# Fitting a nanobody to a greasy, charged patch on VapC

A surface that mixes hydrocarbon with charge poses an awkward problem: a binder has to cover the greasy parts without cutting charged groups off from water or a partner. The ribonuclease VapC from Opitutaceae offered such a site, with leucines and a methionine lying among aspartates and basic residues on helices and loops.

The target sequence: MLFDSEFIIRLAGQGGKPWQRRALAFIDANLDAPLYTSRICWTEFAEGCDSPAEVAAALDMFTVLEIDERVAWHASRIGRLLKGRGLHIGDNDIWIAATALAHALPLVSNNAKHFTRVPGLELRAY

The starting nanobody: DVQLQASGGGSVQAGGSLRLSCVASQNIENMKGMGWYRQVPGSQRERVALIIGFITDEAGSVEGRFTISRDNAKNSIYLQMNNLKPEDSAVYYCRAYLNSEYWGQGTQVTVSS

Predicted starting complex, target first:
Amino acid sequence: MLFDSEFIIRLAGQGGKPWQRRALAFIDANLDAPLYTSRICWTEFAEGCDSPAEVAAALDMFTVLEIDERVAWHASRIGRLLKGRGLHIGDNDIWIAATALAHALPLVSNNAKHFTRVPGLELRAY
Amino acid sequence: DVQLQASGGGSVQAGGSLRLSCVASQNIENMKGMGWYRQVPGSQRERVALIIGFITDEAGSVEGRFTISRDNAKNSIYLQMNNLKPEDSAVYYCRAYLNSEYWGQGTQVTVSS
């Protein structure tokens, strides 16, 4: 499963205790699966951190997936499709969705408004 | 294969404190998650506390009274139980997840009024 930035921020406690508890419960229920995030989500979380060591500690349980040519291809296809339909999701959300598609992973996110615009993306709320 | 050894249970009067320990046979830094559960005969096991990475949470029924902690050097997790109540009486189990779920043999906690 690939986790978005808001999940990670909430898991770290920055969204308050009730949201942290929901994020923890979701992780605990899915420990049998590998836990992924994207380098984009790493970057968005890092905006609120004072050092790379702080980011590494918060994301220790996740494997960070990099942007490579395969991810870039998927991002180009999403961008082309959305432009052709007059739709918009943020640039970072395109890259997050592309990472999930390139690795055939479900995306864990509560942002259904944006991510349901991406065909073939399996979306899981928490 | 992971073996978990729970200890520190016993009898205590209401308002008292106990500290449970769980020692793992493998490095707990490699565990995906660890926690404490309790069970009263005839009921399902209830989650009491959880630790995933450096993040901890205690169940609402024990929030403010119980604290989970970890000591990587001793391959151990702990449950500090304060202000104990008769309804806290149960068998307490430690749980770990590495490649699958593993359970300790539980330790009895009995709180008398």

All structures and binding changes here were computed, not measured. Residues are numbered sequentially along each chain, without an antibody numbering scheme.

Initially, the binder's CDR2 laid L50, I52 and I55 over the target's surface around L24. Binder residues R47 and R95 formed salt bridges with target D28, while D57 and E63 paired with target R21. K32 in CDR1 and Y97 in CDR3 met the target loop at L31. Each mutant was made from the template, meaning the best design so far, and every replacement was in the binder.

## The target's L31 loop and neighboring helix

For K32L+F54Y+Y97K, predicted binding came out level with the template, which was kept. L32 gave up lysine's hydrogen bond to the target's L31 backbone but touched both L31 and M61. K97 traded contact with target D32 for a hydrogen bond to the D28 backbone. In CDR2, Y54 found no lasting partner, while T56 gained a backbone hydrogen bond to target K17. These gains and losses may have cancelled.

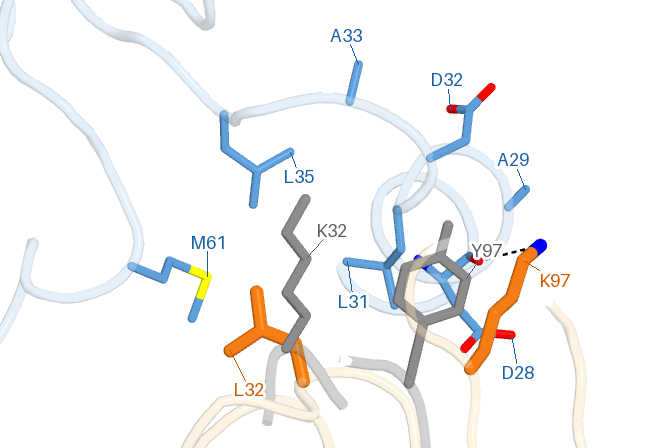
K32L and Y97K near target D28, L31, D32 and M61, with old side chains in gray, new ones in orange and target residues in blue. Here and below, any dashes link polar atoms that lie close in one sampled model; the text counts only contacts that most of the models share.

Introducing E58Y weakened modelled binding. Both side chains at this CDR2 position only grazed target R21, and binder K32 even gained a hydrogen bond to the backbone of target A33. The contacts did not explain the loss.

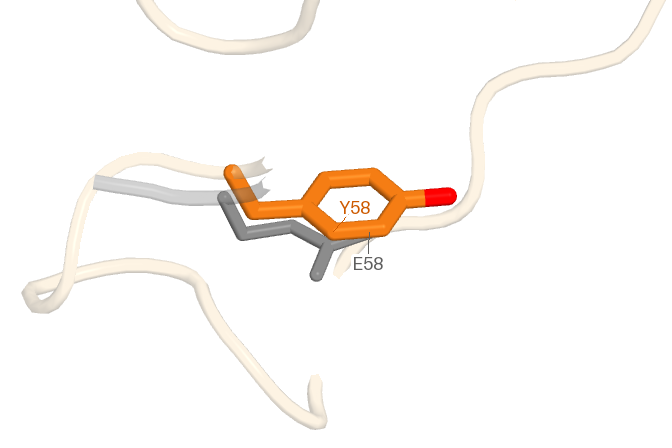
E58Y, with no target residue near enough to be drawn.

The computed verdict on I55T was destabilizing. Isoleucine had reached target L11, Q20 and L24, whereas threonine reached only L24. The smaller, more polar side chain probably covered this greasy patch less well, and a new contact between binder L50 and target L24 did not compensate.

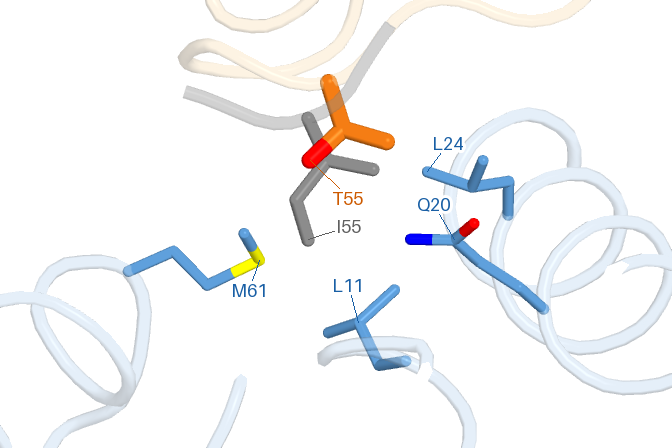
I55T beside target L11, Q20, L24 and M61.

Predicted affinity for K32N fell sharply. Lysine had rested against target L31 and hydrogen-bonded to its backbone, but the mutant could not be placed reliably. Since leucine had been tolerated here alongside other replacements, asparagine's shortage of hydrocarbon may have mattered more than the missing charge.

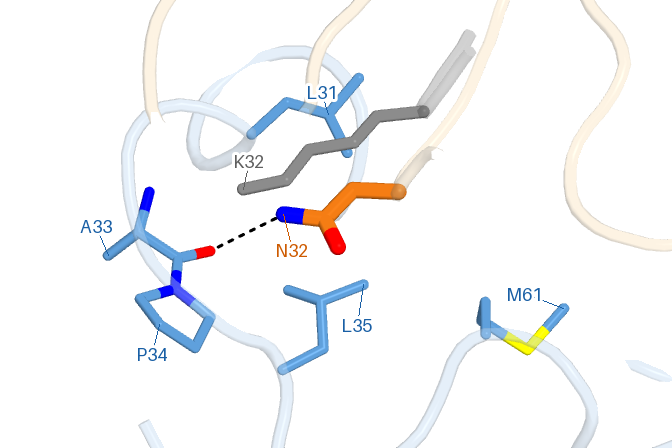
K32N near target L31, A33, P34, L35 and M61.

The modelled interaction with Y97W suffered. Tyrosine had lain against target L31 and D32. The larger indole may have fitted that loop poorly, although there was no trustworthy bound structure to check.

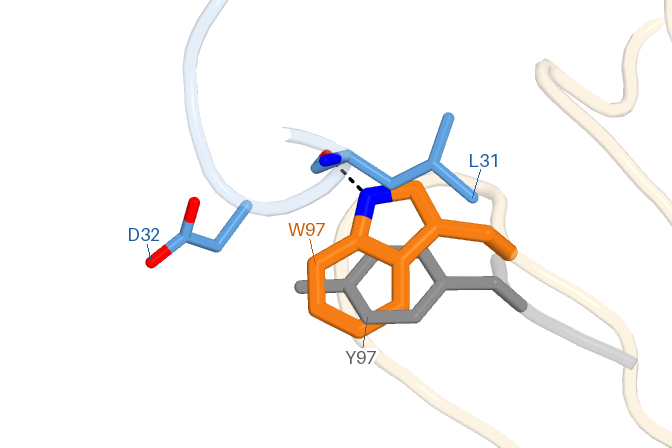
Y97W beside target L31 and D32.

Following G33A+I55W+R95I, the target was expected to be bound far worse than by the template. G33 in CDR1 had only brushed target L31, I55 had covered the patch around target L11, and R95 had paired with target D28. Losing that salt bridge or crowding the patch could have hurt, but the binding geometry was uncertain and no single replacement could be blamed.

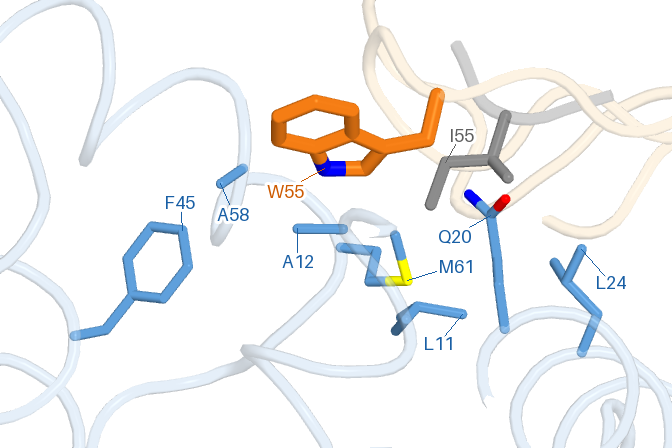
I55W among target L11, A12, Q20, L24, F45, A58 and M61.

For I52V+F54M+Y97R, the result was a predicted loss. V52 held on to target L24 and M61 but no longer reached I27 or D28, and M54 made no persistent contact. R97 kept target L31 but lost D32, while binder K32 lost its hydrogen bond to the L31 backbone. The interface had thinned in both CDR2 and the region facing the target loop.

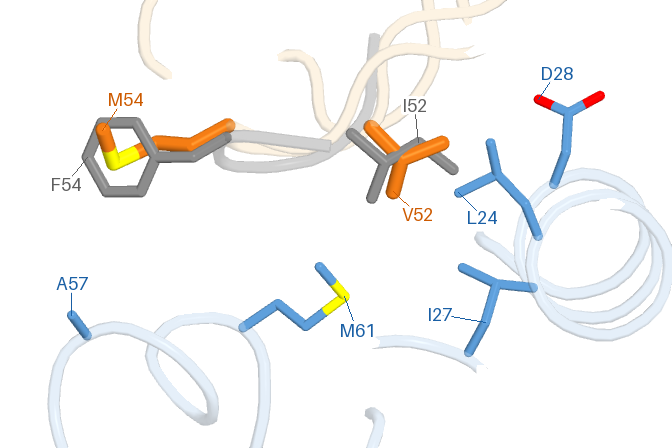
I52V and F54M near target L24, I27, D28, A57 and M61.

With D57W+Y97F introduced, computed binding weakened greatly, and no dependable bound arrangement emerged. The replacements removed the CDR2 carboxylate that had paired with target R21 and the hydroxyl of the ring beside target L31 and D32. Either could have contributed.

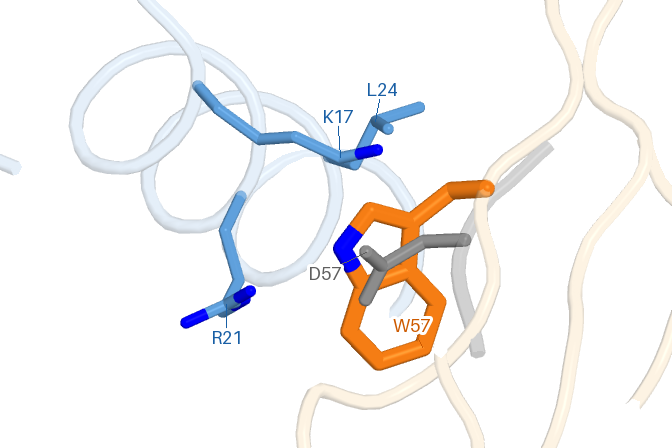
D57W near target K17, R21 and L24.

## CDR2 between target D28 and M61

L50Y+G53D+F54A was predicted to destabilize binding. Y50 added a hydrogen bond to target D28 and a contact with L24, but binder I52 lost its hold on target L24, I27 and D28. Where glycine had skimmed target M61, D53 pressed against it and hydrogen-bonded to its backbone, while bringing negative charge close to target D60. A54 had no stable partner. Repulsion and lost packing plausibly outweighed the new bonds.

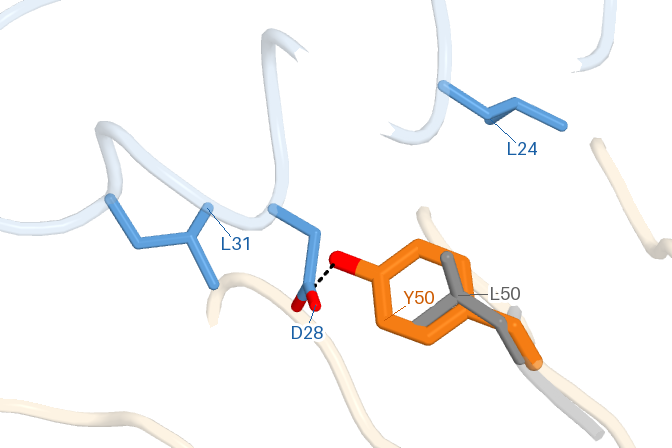
L50Y beside target L24, D28 and L31.

Predicted affinity for F54L+I55V stayed about the same. L54 settled against target A57, which phenylalanine had only grazed, while V55 kept target Q20 and L24 but fell short of L11. One change may have offset the other.

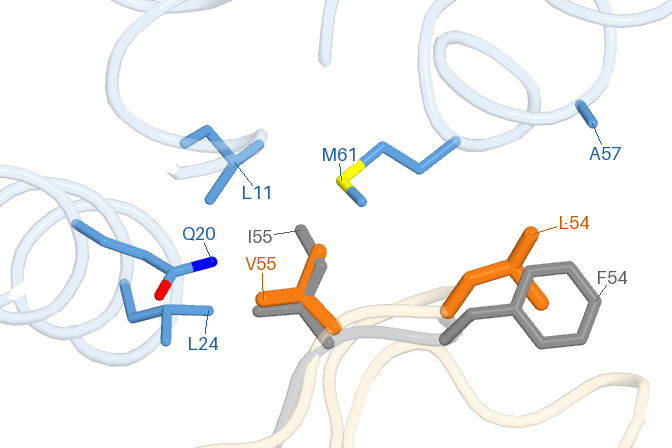
I55V and F54L near target L11, Q20, L24, A57 and M61.

The modelled interaction was essentially unaffected by L50P+I52V, so the starting design remained the template. P50 touched target L24 as well as D28, and binder K32 and R47 picked up contacts too. This time V52 preserved all of isoleucine's partners, suggesting that its reach depended on the surrounding residues.

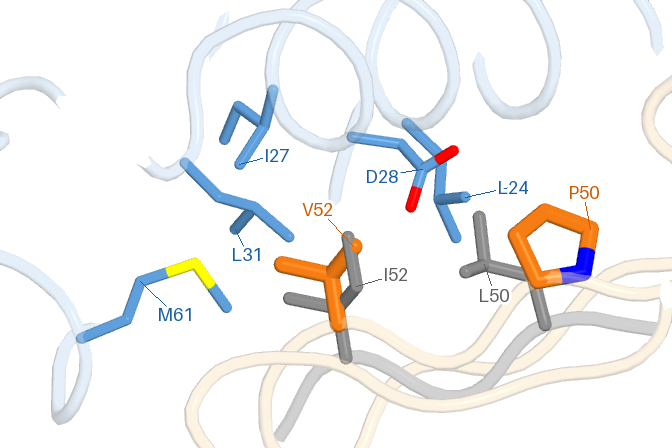
I52V and L50P beside target L24, I27, D28, L31 and M61.

After L50R+I55F, the target was predicted to be bound better, and this mutant became the template. Leucine had merely leaned on target D28, whereas R50 formed a salt bridge with it and lay along L24 and A25. F55 kept target L11 and L24, left Q20, and extended to A12, A58 and M61, a nonpolar setting suited to a phenyl ring.

Elsewhere, binder F54 gained contact with target D60. Framework R47 lost its bridge to target D28 and sat near the like-charged R21, and binder D57 lost its bridge to R21. The gains apparently outweighed these costs, though neither replacement was tested alone.

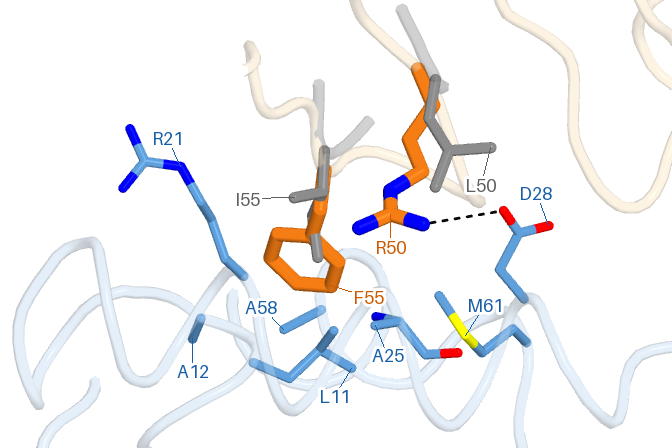
I55F and L50R among target L11, A12, R21, A25, D28, A58 and M61.

For F54L+F55L, computed binding showed a loss against the new template. L54 only brushed target A57 and lost D60, while L55 retained target L11, L24 and M61 but missed A12 and A58. The leucines were greasy but probably covered too little surface.

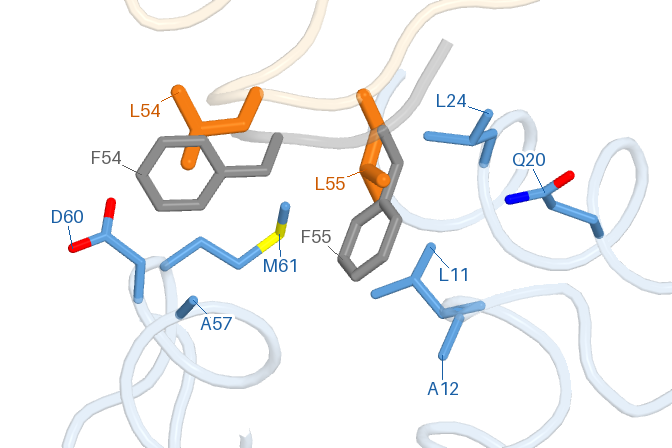
F55L and F54L near target L11, A12, L24, A57, D60 and M61.

Introducing F54I improved predicted binding, and the replacement was carried forward. The side chain exchanged target D60 for A58 while keeping A57, although binder F55 lost contact with target L24. Isoleucine's branched shape may have fitted these small helical alanines better than the ring did.

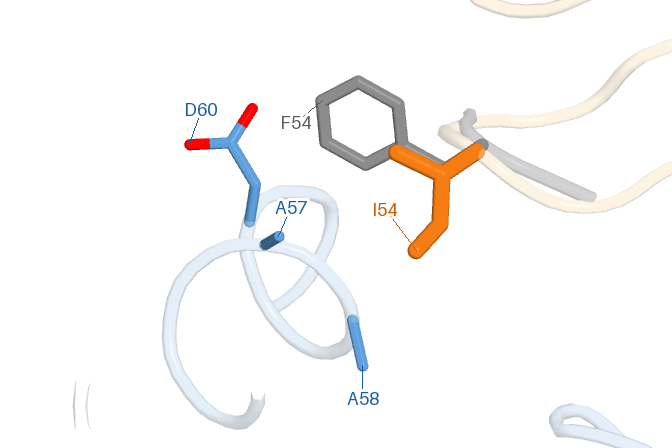
F54I beside target A57, A58 and D60.

## Around the rim of the hydrophobic patch

The computed verdict on D57L was strongly destabilizing, with no reliable placement on the target. In this template D57 had touched target R21 and L24 without a salt bridge, so a broken bridge could not explain it. Its negative charge may still have suited the basic surroundings, which would also fit the earlier result for D57W+Y97F.

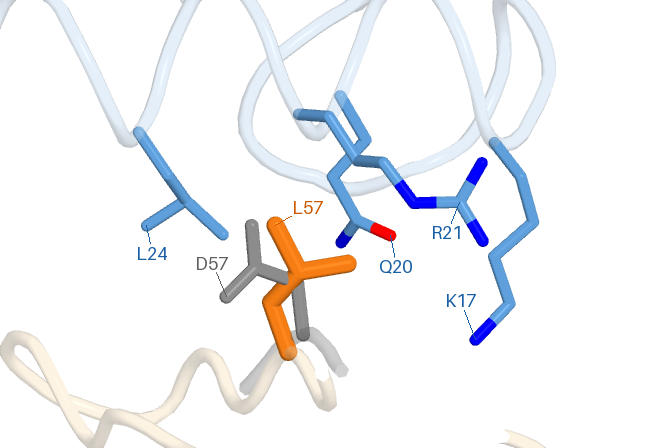
D57L near target K17, Q20, R21 and L24.

Predicted affinity went down with Y97K alone. As before, lysine touched target L31 and hydrogen-bonded to the D28 backbone while giving up D32. Binder K32 also lost its bond to the target's L31 backbone. The earlier neutral result, obtained with companion replacements on another template, had not shown that this one was harmless.

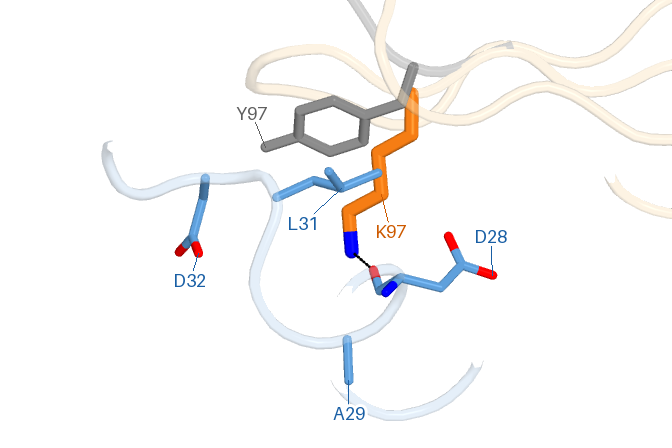
Y97K beside target D28, A29, L31 and D32.

The modelled interaction benefited from I28V+G33A+G53K, which became the template. K53 turned glycine's glancing contact into packing against target D60 and M61, plus a salt bridge with D60. The methyl group of binder A33 met target L31, while binder position 28 in CDR1 had no lasting contact before or after. F55 regained target L24 and I54 lost target A58. Charge pairing was an attractive explanation, given the loss with aspartate at position 53, but both mutants included other replacements.

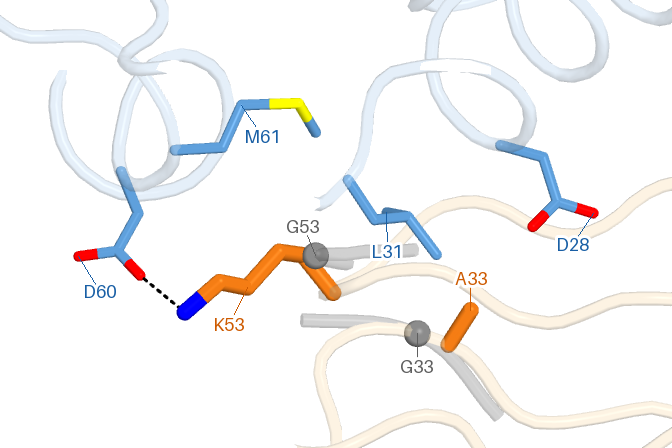
G53K and G33A near target D28, L31, D60 and M61.

## The assembled interface

The best design overall carried I28V+G33A+L50R+G53K+F54I+I55F. It was predicted to bind far better than the start, with a confidently modelled interface.

Its sequence: DVQLQASGGGSVQAGGSLRLSCVASQNVENMKAMGWYRQVPGSQRERVARIIKIFTDEAGSVEGRFTISRDNAKNSIYLQMNNLKPEDSAVYYCRAYLNSEYWGQGTQVTVSS

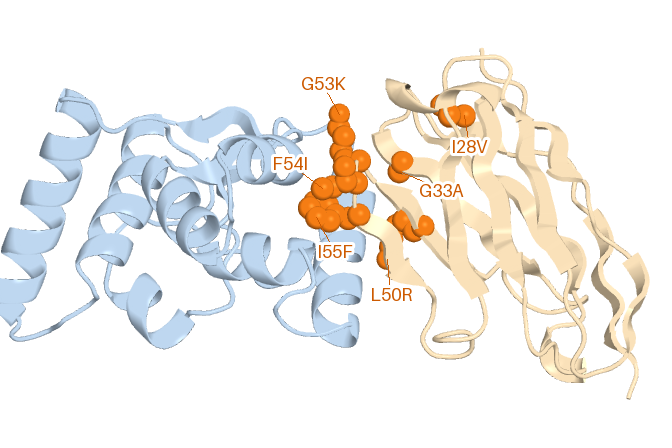
The whole final complex, with the target in pale blue, the binder in pale orange and side chains that differ from the start as orange spheres.

The predictions favored a hydrophobic center in CDR2: I52 over target L24, I27 and M61, I54 against target A57, and F55 across target L11, A12, L24, A58 and M61. Around it they favored complementary charges, with binder R50 and R95 at target D28, K53 at target D60, E63 at target K17 and R21, and D57 near R21. At the target's L31 loop, the preferred binder residues were a long K32, a small A33 and tyrosine at 97.

Single replacements argued against short polar side chains at binder positions 32 and 55, leucine at 57, tyrosine at 58, and tryptophan or lysine at 97. Combined replacements argued more tentatively against an acid facing target D60, tryptophan at 55 and removal of R95. Overall, the predictions favored covering the greasy patch closely while meeting its charged border with opposite charges.